A binder for this site has to cover an exposed sheet of aromatic side chains while also accommodating the charged and polar groups scattered around them. The target is a CSD domain-containing protein from Gammaproteobacteria, and cold-shock domains of this kind typically bind single-stranded nucleic acids.

Target sequence: MQTGVVKWFNNAKGYGFILSDIGHVDIFAHYSAIEMEGYRTLKAGQCVSYETVDGAKGLHASHIKLLETVHVPTAQFNDNKQAEPTKRSNLSESAETT

The starting design is a helical minibinder of 86 residues: PSPEEQADYRELGEFIMENFTQKELRAFTRMMMAIMGADFSKKELIEIYESMRAIFKEALKEGPSKKVERAMKRELKELKEVIKRQ

Backbone model:
Amino acid sequence: MQTGVVKWFNNAKGYGFILSDIGHVDIFAHYSAIEMEGYRTLKAGQCVSYETVDGAKGLHASHIKLLETVHVPTAQFNDNKQAEPTKRSNLSESAETT
Amino acid sequence: PSPEEQADYRELGEFIMENFTQKELRAFTRMMMAIMGADFSKKELIEIYESMRAIFKEALKEGPSKKVERAMKRELKELKEVIKRQ
């Protein structure tokens, strides 16, 4: 089992690439290898686990699973990370008018 | 895209997964990044297009389904449009 981050995935076409956490290699991801309920899709930036298939021609991913949201223990905080311009960022956009 | 076009692309992805070398996969990734708006020079886009056209031409000798063939043609057309817009 390996882990990586989705580099890109085109939902309409059903394929994309995963950037491996431990290798500097892009891993091909096909929607049929995704294990999830409902519509099988990925988004850039999602963390995934997968298995690499070492074919004669190249590496591709199988058994692709989304990694769950990481726990944030109440005893460990990032204390006050000055982060981001947070103008209603929980809505990402809505108030784009005036 | 239409449901039929989506199915064509999905079969292309399966074909690529089973049949492309690592070098061919890298070229395909570059093409897809260009189609999705990644910043390539015009020279790079032309190189990607020519490389992918050659790769797809050879791949068609394997006898893939018509769905795969249609999707290959659509991908090349999309990249060609990107080149024109630059």

The target's strands present W8, Y15, F17, F28, H30 and H60, along with the charged K7 and D26, and its loops add A12, K13 and K57. The binder meets this surface mainly with helices 1 and 2, while helix 4 reaches the target's K13 and Y15. Every structure and every verdict on binding here comes from computation rather than experiment. Each variant is compared with the baseline, the best design up to that point, and edits always refer to binder positions.

The first variant combines M32→E, E50→K and S51→V. In helix 2, M32 rests against the target's W8, K13 and Y15, while the other two positions, in helix 3, have no lasting contact. Carrying these edits, the binder is predicted to hold the target about as well as the baseline does. E32 stays against W8 and Y15, forms a salt bridge to K13 and hydrogen-bonds to Y15. Meanwhile binder E75 loses its hydrogen bond to target Y15, and binder F28 parts from target F28, so gains and losses may cancel. The starting design remains the baseline.

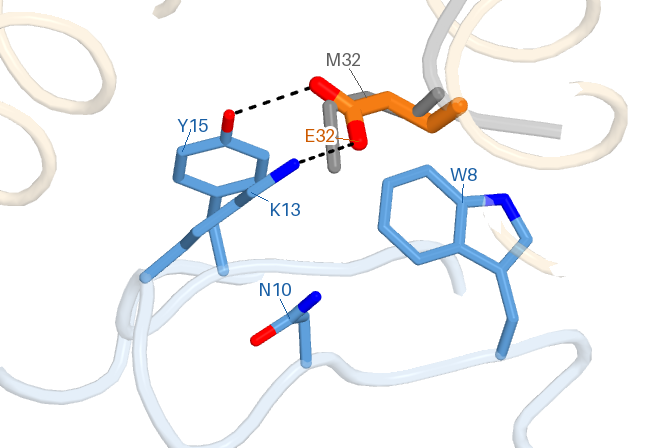
M32→E beside target W8, N10, K13 and Y15, with the old side chain gray, the new one orange and target residues blue. The close-ups each come from a single predicted structure, whose polar contacts are dashed; the text follows the consensus of the predictions, so the two can differ.

F20→L changes the loop after helix 1, where the phenylalanine only grazes target K57 and G58. The predicted effect on binding is neutral. Leucine is just as marginal a contact, which suggests that the interface has little use for the ring. Binder M33 gains a contact with target F17, but the edit is not kept at this stage.

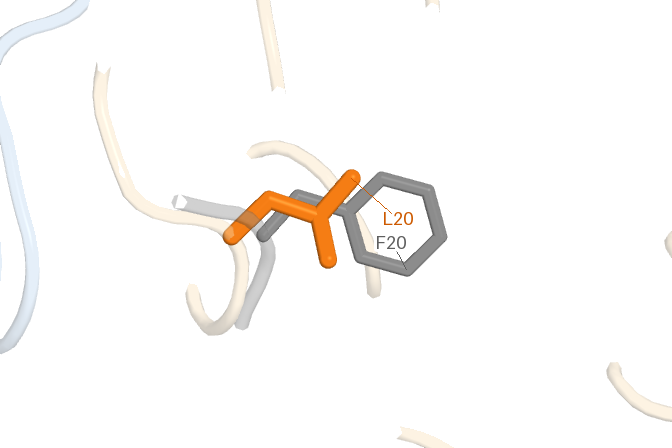
F20→L, with no target residue near enough to be drawn.

Next come Q6→W and R10→Y in helix 1, with M33→N in helix 2. Q6 touches target A12 and M33 touches target K7. R10 lies against target Y31 and hydrogen-bonds to target Y39 and, through its backbone, to target H30. Adding these edits is expected to leave binding about the same. W6 reaches Y31 as well as A12, Y10 gives up the Y39 bond while adding packing against H30, and N33 trades K7 for a hydrogen bond to target W8. The exchanges appear to balance, and none is kept.

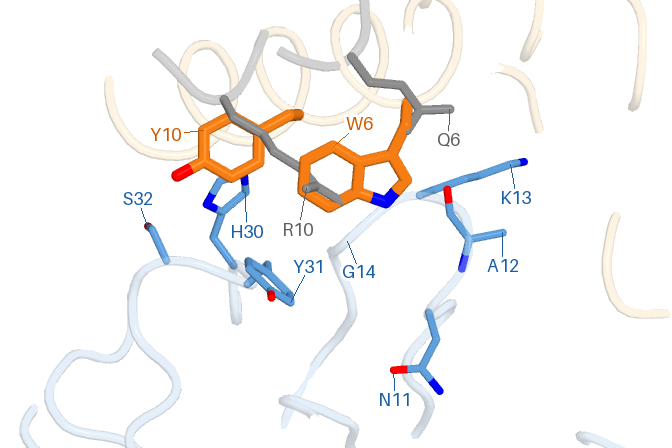
R10→Y and Q6→W near target residues including A12, H30 and Y31.

F20→L returns alongside T29→N and E69→Q. F20 skims target K57 and G58, T29 in helix 2 sits against target F17, and E69 in helix 4 has no stable contact. Predicted binding strength for this variant is far higher than for the baseline. N29 keeps the F17 contact and adds hydrogen bonds to target W8 and D26, plausibly because an amide can both accept from an indole and donate to a carboxylate. L20 and Q69 gain no contacts, although this variant cannot apportion the credit. All three edits enter the new baseline.

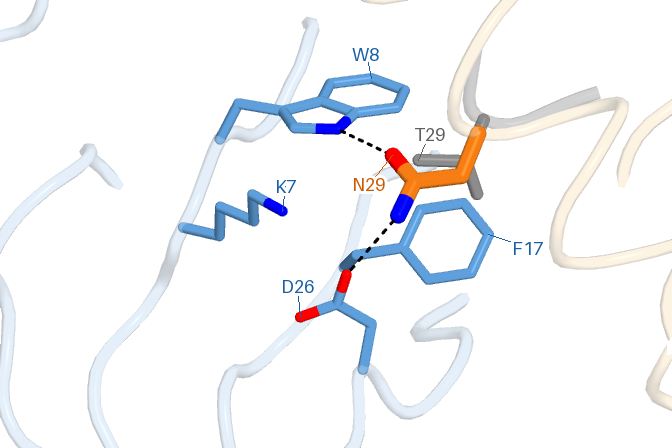
T29→N among target K7, W8, F17 and D26.

N19→Y alters the end of helix 1, where the asparagine brushes target K57. In this variant, modelled recognition of the target is essentially unchanged. The tyrosine also makes only glancing contact with K57, so its larger surface apparently finds little to cover. N19 stays.

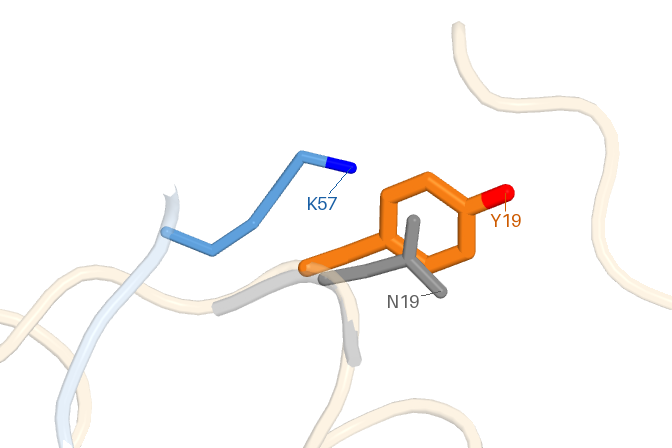
N19→Y next to target K57.

E18→L replaces a neighboring helix 1 residue that is also in faint contact with target K57. The edit is predicted to make no real difference to binding. Leucine has no persistent target contact, which suggests that the glutamate was gaining little from the nearby positive charge. The baseline stands.

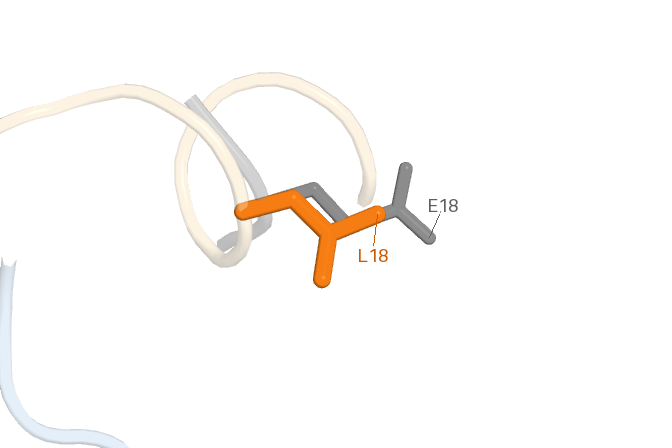
E18→L, with no target residue within drawing distance.

M32→Y puts a ring where the methionine lies against target W8, K13 and Y15. With this edit, the binder forms a weaker predicted interaction than the baseline. Y32 retains W8 and K13 and hydrogen-bonds to target N10, but loses the packing against Y15. A rigid ring may follow this surface less well than a flexible chain, and the edit is dropped.

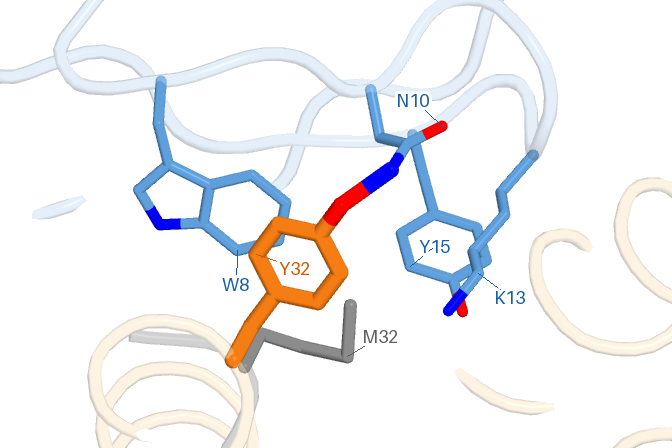
M32→Y with target W8, N10, K13 and Y15.

N29→S shortens the side chain that hydrogen-bonds to target W8 and D26 and rests on target F17. The computed effect is unfavorable for binding. Serine preserves the W8 bond and the F17 contact but no longer bonds to D26, probably because it is too short to span the gap. As a single edit, it shows that the asparagine itself matters in the model, and N29 is retained.

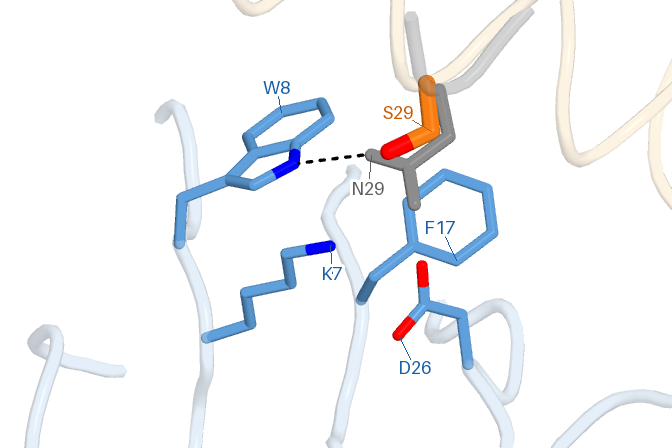
N29→S facing target K7, W8, F17 and D26.

N29→M places a longer, nonpolar chain at the same junction of target W8, F17 and D26. Adding it to the binder is expected to weaken binding. Methionine lies against F17 and D26 but makes none of the asparagine's hydrogen bonds. Filling the space is apparently not enough, and covering a carboxylate without offering it a partner may carry its own cost. Binder M32 also shifts from target K13 to F17. The edit is set aside.

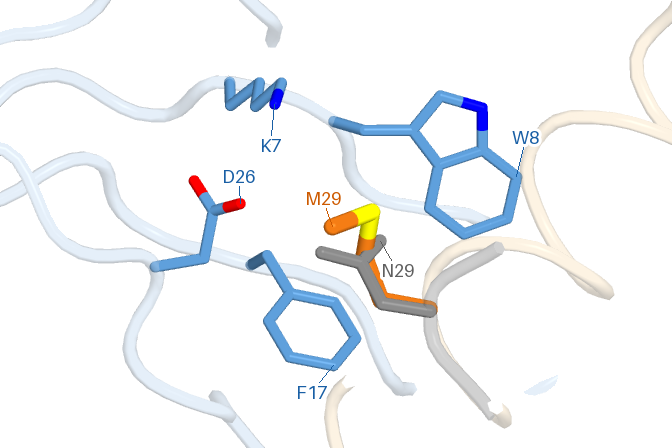
N29→M amid target K7, W8, F17 and D26.

F15→Y adds a hydroxyl to a helix 1 residue with no regular target contact. Computed binding strength seems level with the baseline. The new tyrosine does not engage the target either, and a backbone hydrogen bond that appears from binder E14 to target H30 brings no evident benefit. The binder keeps F15.

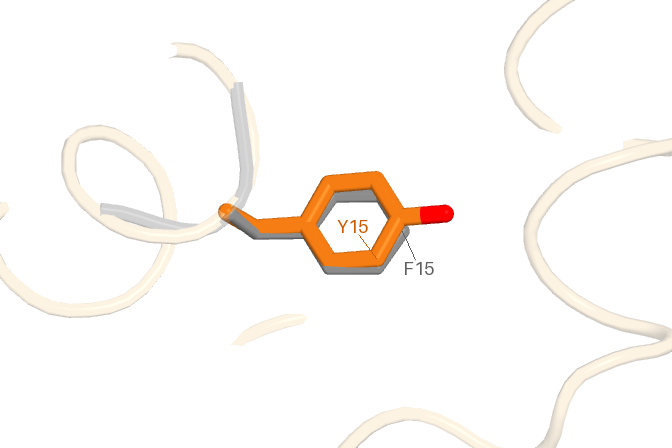
F15→Y on the binder, with no target residue close enough to show.

M17→F changes a helix 1 residue nestled against target F28, H30 and H60. In this variant, predicted recognition of the target is poorer. The phenylalanine touches F28 and H60 but loses H30, suggesting that methionine bends to fit this cluster of rings in a way that another ring cannot. A new backbone hydrogen bond between binder Q22 and target K57 does not compensate, and M17 stays.

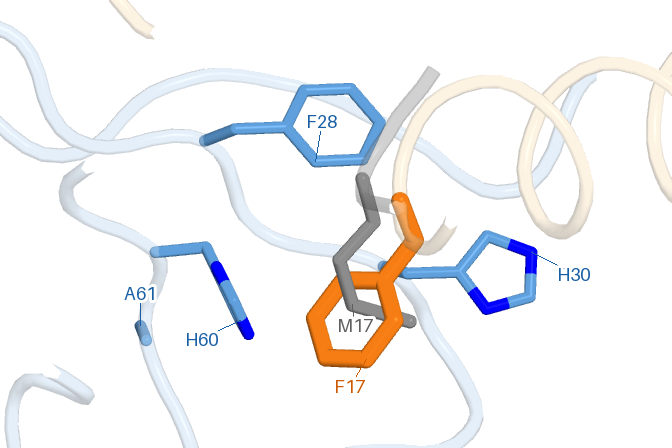
M17→F against target F28, H30, H60 and A61.

Y9→E, T21→L and M33→Q arrive together. Y9 in helix 1 leans on target K13, T21 in the loop touches target K57, and M33 only skims target K7 and W8 in this baseline. The combination is predicted to impair binding severely. The model finds no reliable placement for the binder, so there are no new contacts to explain the loss or to single out an edit. All are discarded.

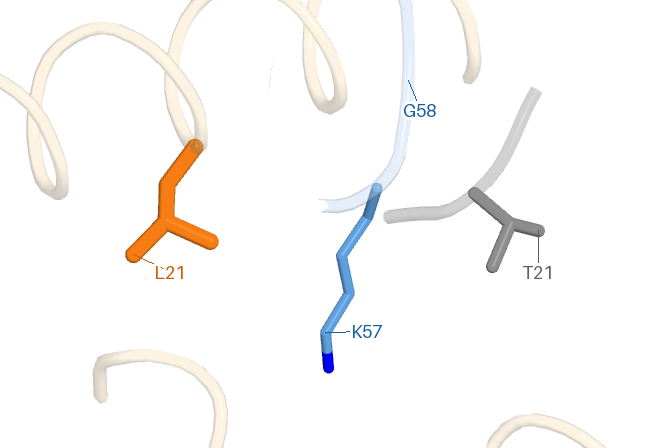
T21→L near target K57 and G58, with the variant laid onto the earlier design's pose.

Another variant joins Y9→N and G13→W in helix 1 with F28→L in helix 2. Y9 contacts target K13, G13 lies just within reach of target Y15, F28 and H30, and the binder's F28 presses on target Y15, F17 and F28. Carrying these edits, the binder has a far weaker predicted interaction than the baseline. N9 keeps K13 and bonds to the backbone of target A12, and W13 meets target F28 and hydrogen-bonds to H30, but L28 loses nearly all the aromatic packing. Binder R10 and E14 also lose contacts around target H30 and Y31. The tryptophan may displace helix 1 while the leucine leaves a gap, though the effects cannot be separated. The baseline is unchanged.

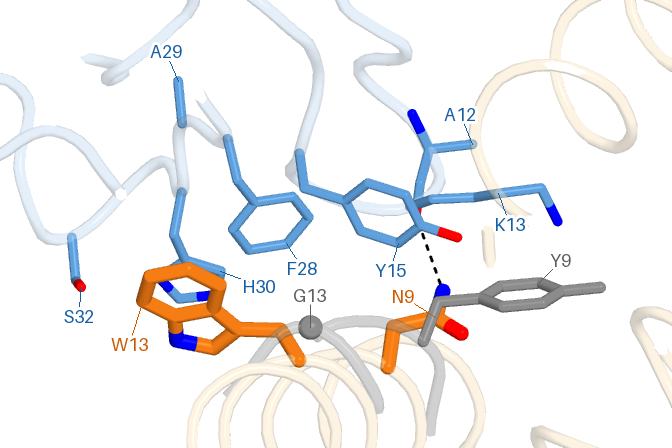
G13→W and Y9→N with target residues including A12, K13, Y15, F28 and H30.

E75→R reverses a charge in helix 4, where the glutamate forms a salt bridge with target K13 and a hydrogen bond to target Y15. The predicted effect is strongly unfavorable for binding. No dependable model of the complex results, so the arginine's contacts are unknown. A likely cause is that attraction to K13 gives way to repulsion, and E75 is retained.

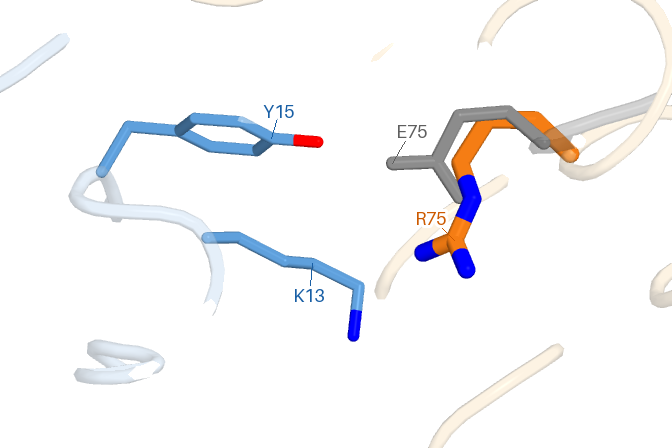
E75→R beside target K13 and Y15.

Q6→N, L25→F and E75→W span three helices. Q6 now only grazes target A12, L25 in helix 2 rests on target F28, and E75 pairs with target K13 and Y15. Adding this set is expected to make binding much weaker. The binder again cannot be placed with confidence. Removing the acid at position 75 is a plausible contributor, given the previous variant, but the other edits may share the blame. None is kept.

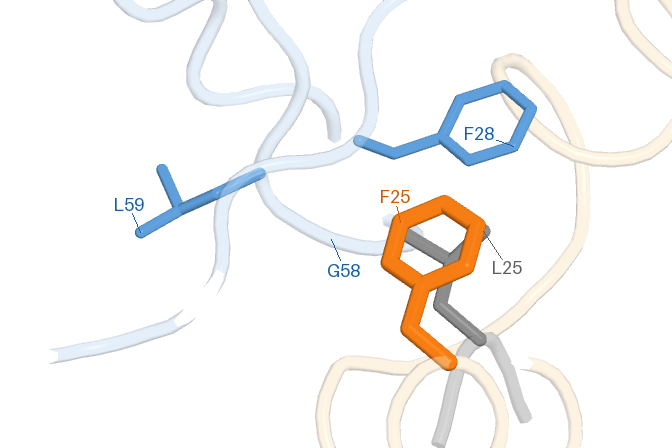
L25→F near target F28, G58 and L59.

I16→V trims a helix 1 side chain that lies against target F28. Modelled binding strength is about equal to the baseline's. Valine still reaches that ring, so the extra carbon of isoleucine seems dispensable for the contact. With nothing gained, I16 stays.

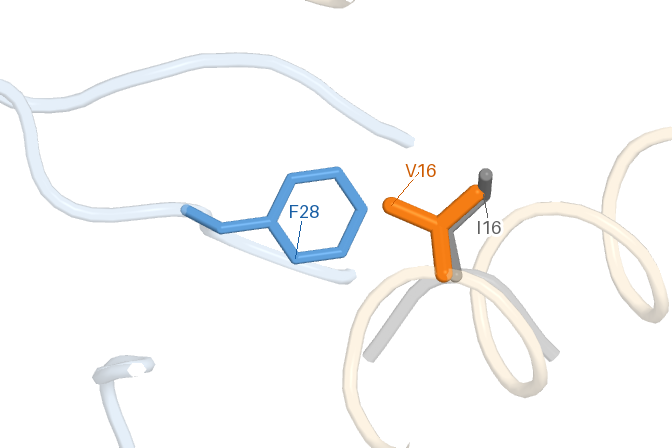
I16→V against target F28.

M32→E now appears alone, replacing the methionine that touches target W8, K13 and Y15. In this variant, predicted recognition of the target is better. Glutamate preserves the packing against W8 and Y15 and adds a salt bridge to K13 and a hydrogen bond to Y15, while binder E75 loses its bond to Y15 and binder E78 its bridge to K13. A flexible stem with a charged tip plausibly suits a lysine set among rings. The same edit brings no net gain in the first variant, where both the background and the companion edits differ, and the contacts do not settle which difference matters. E32 joins the baseline.

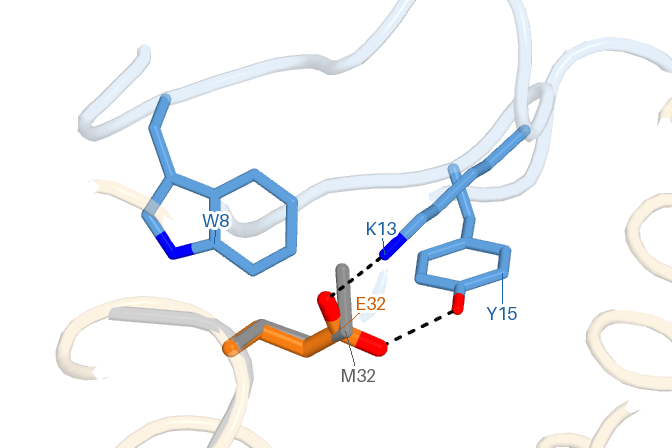
M32→E among target W8, K13 and Y15.

I16→V is repeated on this new baseline, where the isoleucine still touches target F28. The prediction is that it makes little or no difference to binding. Valine again holds the contact, and binder Q6 slips away from target A12 at no apparent cost. Either branched side chain seems adequate, and the edit is not carried forward.

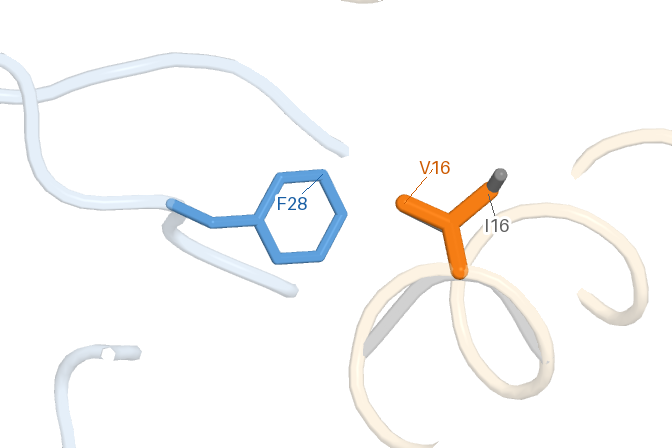
I16→V beside target F28, with the old binder laid onto the new pose.

Q22→I, N29→K and M36→Y all fall in helix 2. Q22 touches target L59 and bonds to its backbone, N29 links target W8 and D26 over F17, and M36 covers W8. With these edits, the binder's predicted interaction is far weaker than the baseline's. I22 moves to target K57 and G58, and Y36 leaves W8 for target T86. K29 forms a salt bridge with D26 but loses the W8 bond and comes close to the like charge of target K7, while binder F28 loses target F17. Repulsion and the lost hold on W8 could both contribute, but no edit is isolated. The set is rejected.

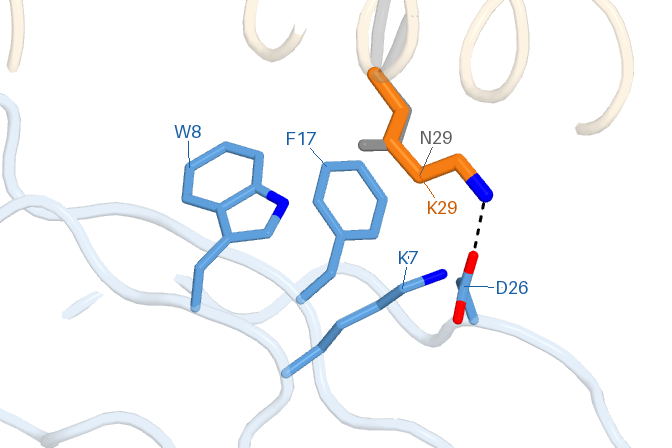
N29→K with target K7, W8, F17 and D26, with the old binder laid onto the new pose.

The best design overall carries F20→L, T29→N, M32→E and E69→Q. Its interface is modelled with confidence, and it is predicted to bind far better than the starting design.

Final sequence: PSPEEQADYRELGEFIMENLTQKELRAFNRMEMAIMGADFSKKELIEIYESMRAIFKEALKEGPSKKVQRAMKRELKELKEVIKRQ

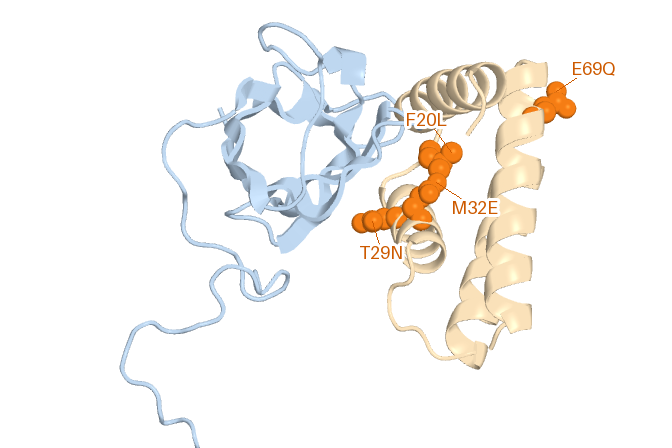
The whole final complex, with the target pale blue, the binder pale orange and the side chains that differ from the start as orange spheres.

The predictions favor a binder that covers the target's rings and pairs with the polar groups among them. At binder position 29 they favor asparagine, which links target W8 and D26 as neither serine nor methionine does. Near target K13 they favor acids, with glutamate at both 32 and 75. The nonpolar cover comes from a flexible M17 against target F28, H30 and H60, from isoleucine or valine at 16 and from L25 against target F28, from the binder's F28 against target Y15 and F17, and from M33 and M36 against target W8. Of these packing positions, only 16 and 17 are tested alone.

The single edits at binder positions 15, 18, 19 and 20, which have little or no target contact, leave predicted binding about where it is. The predictions argue against a positive charge at 75 and against the aromatic replacements tried at 17 and 32. More tentatively, because the evidence comes from combined edits, they also discourage a bulky residue at 13, a smaller one at 28, and a lysine at 29 beside the target's K7.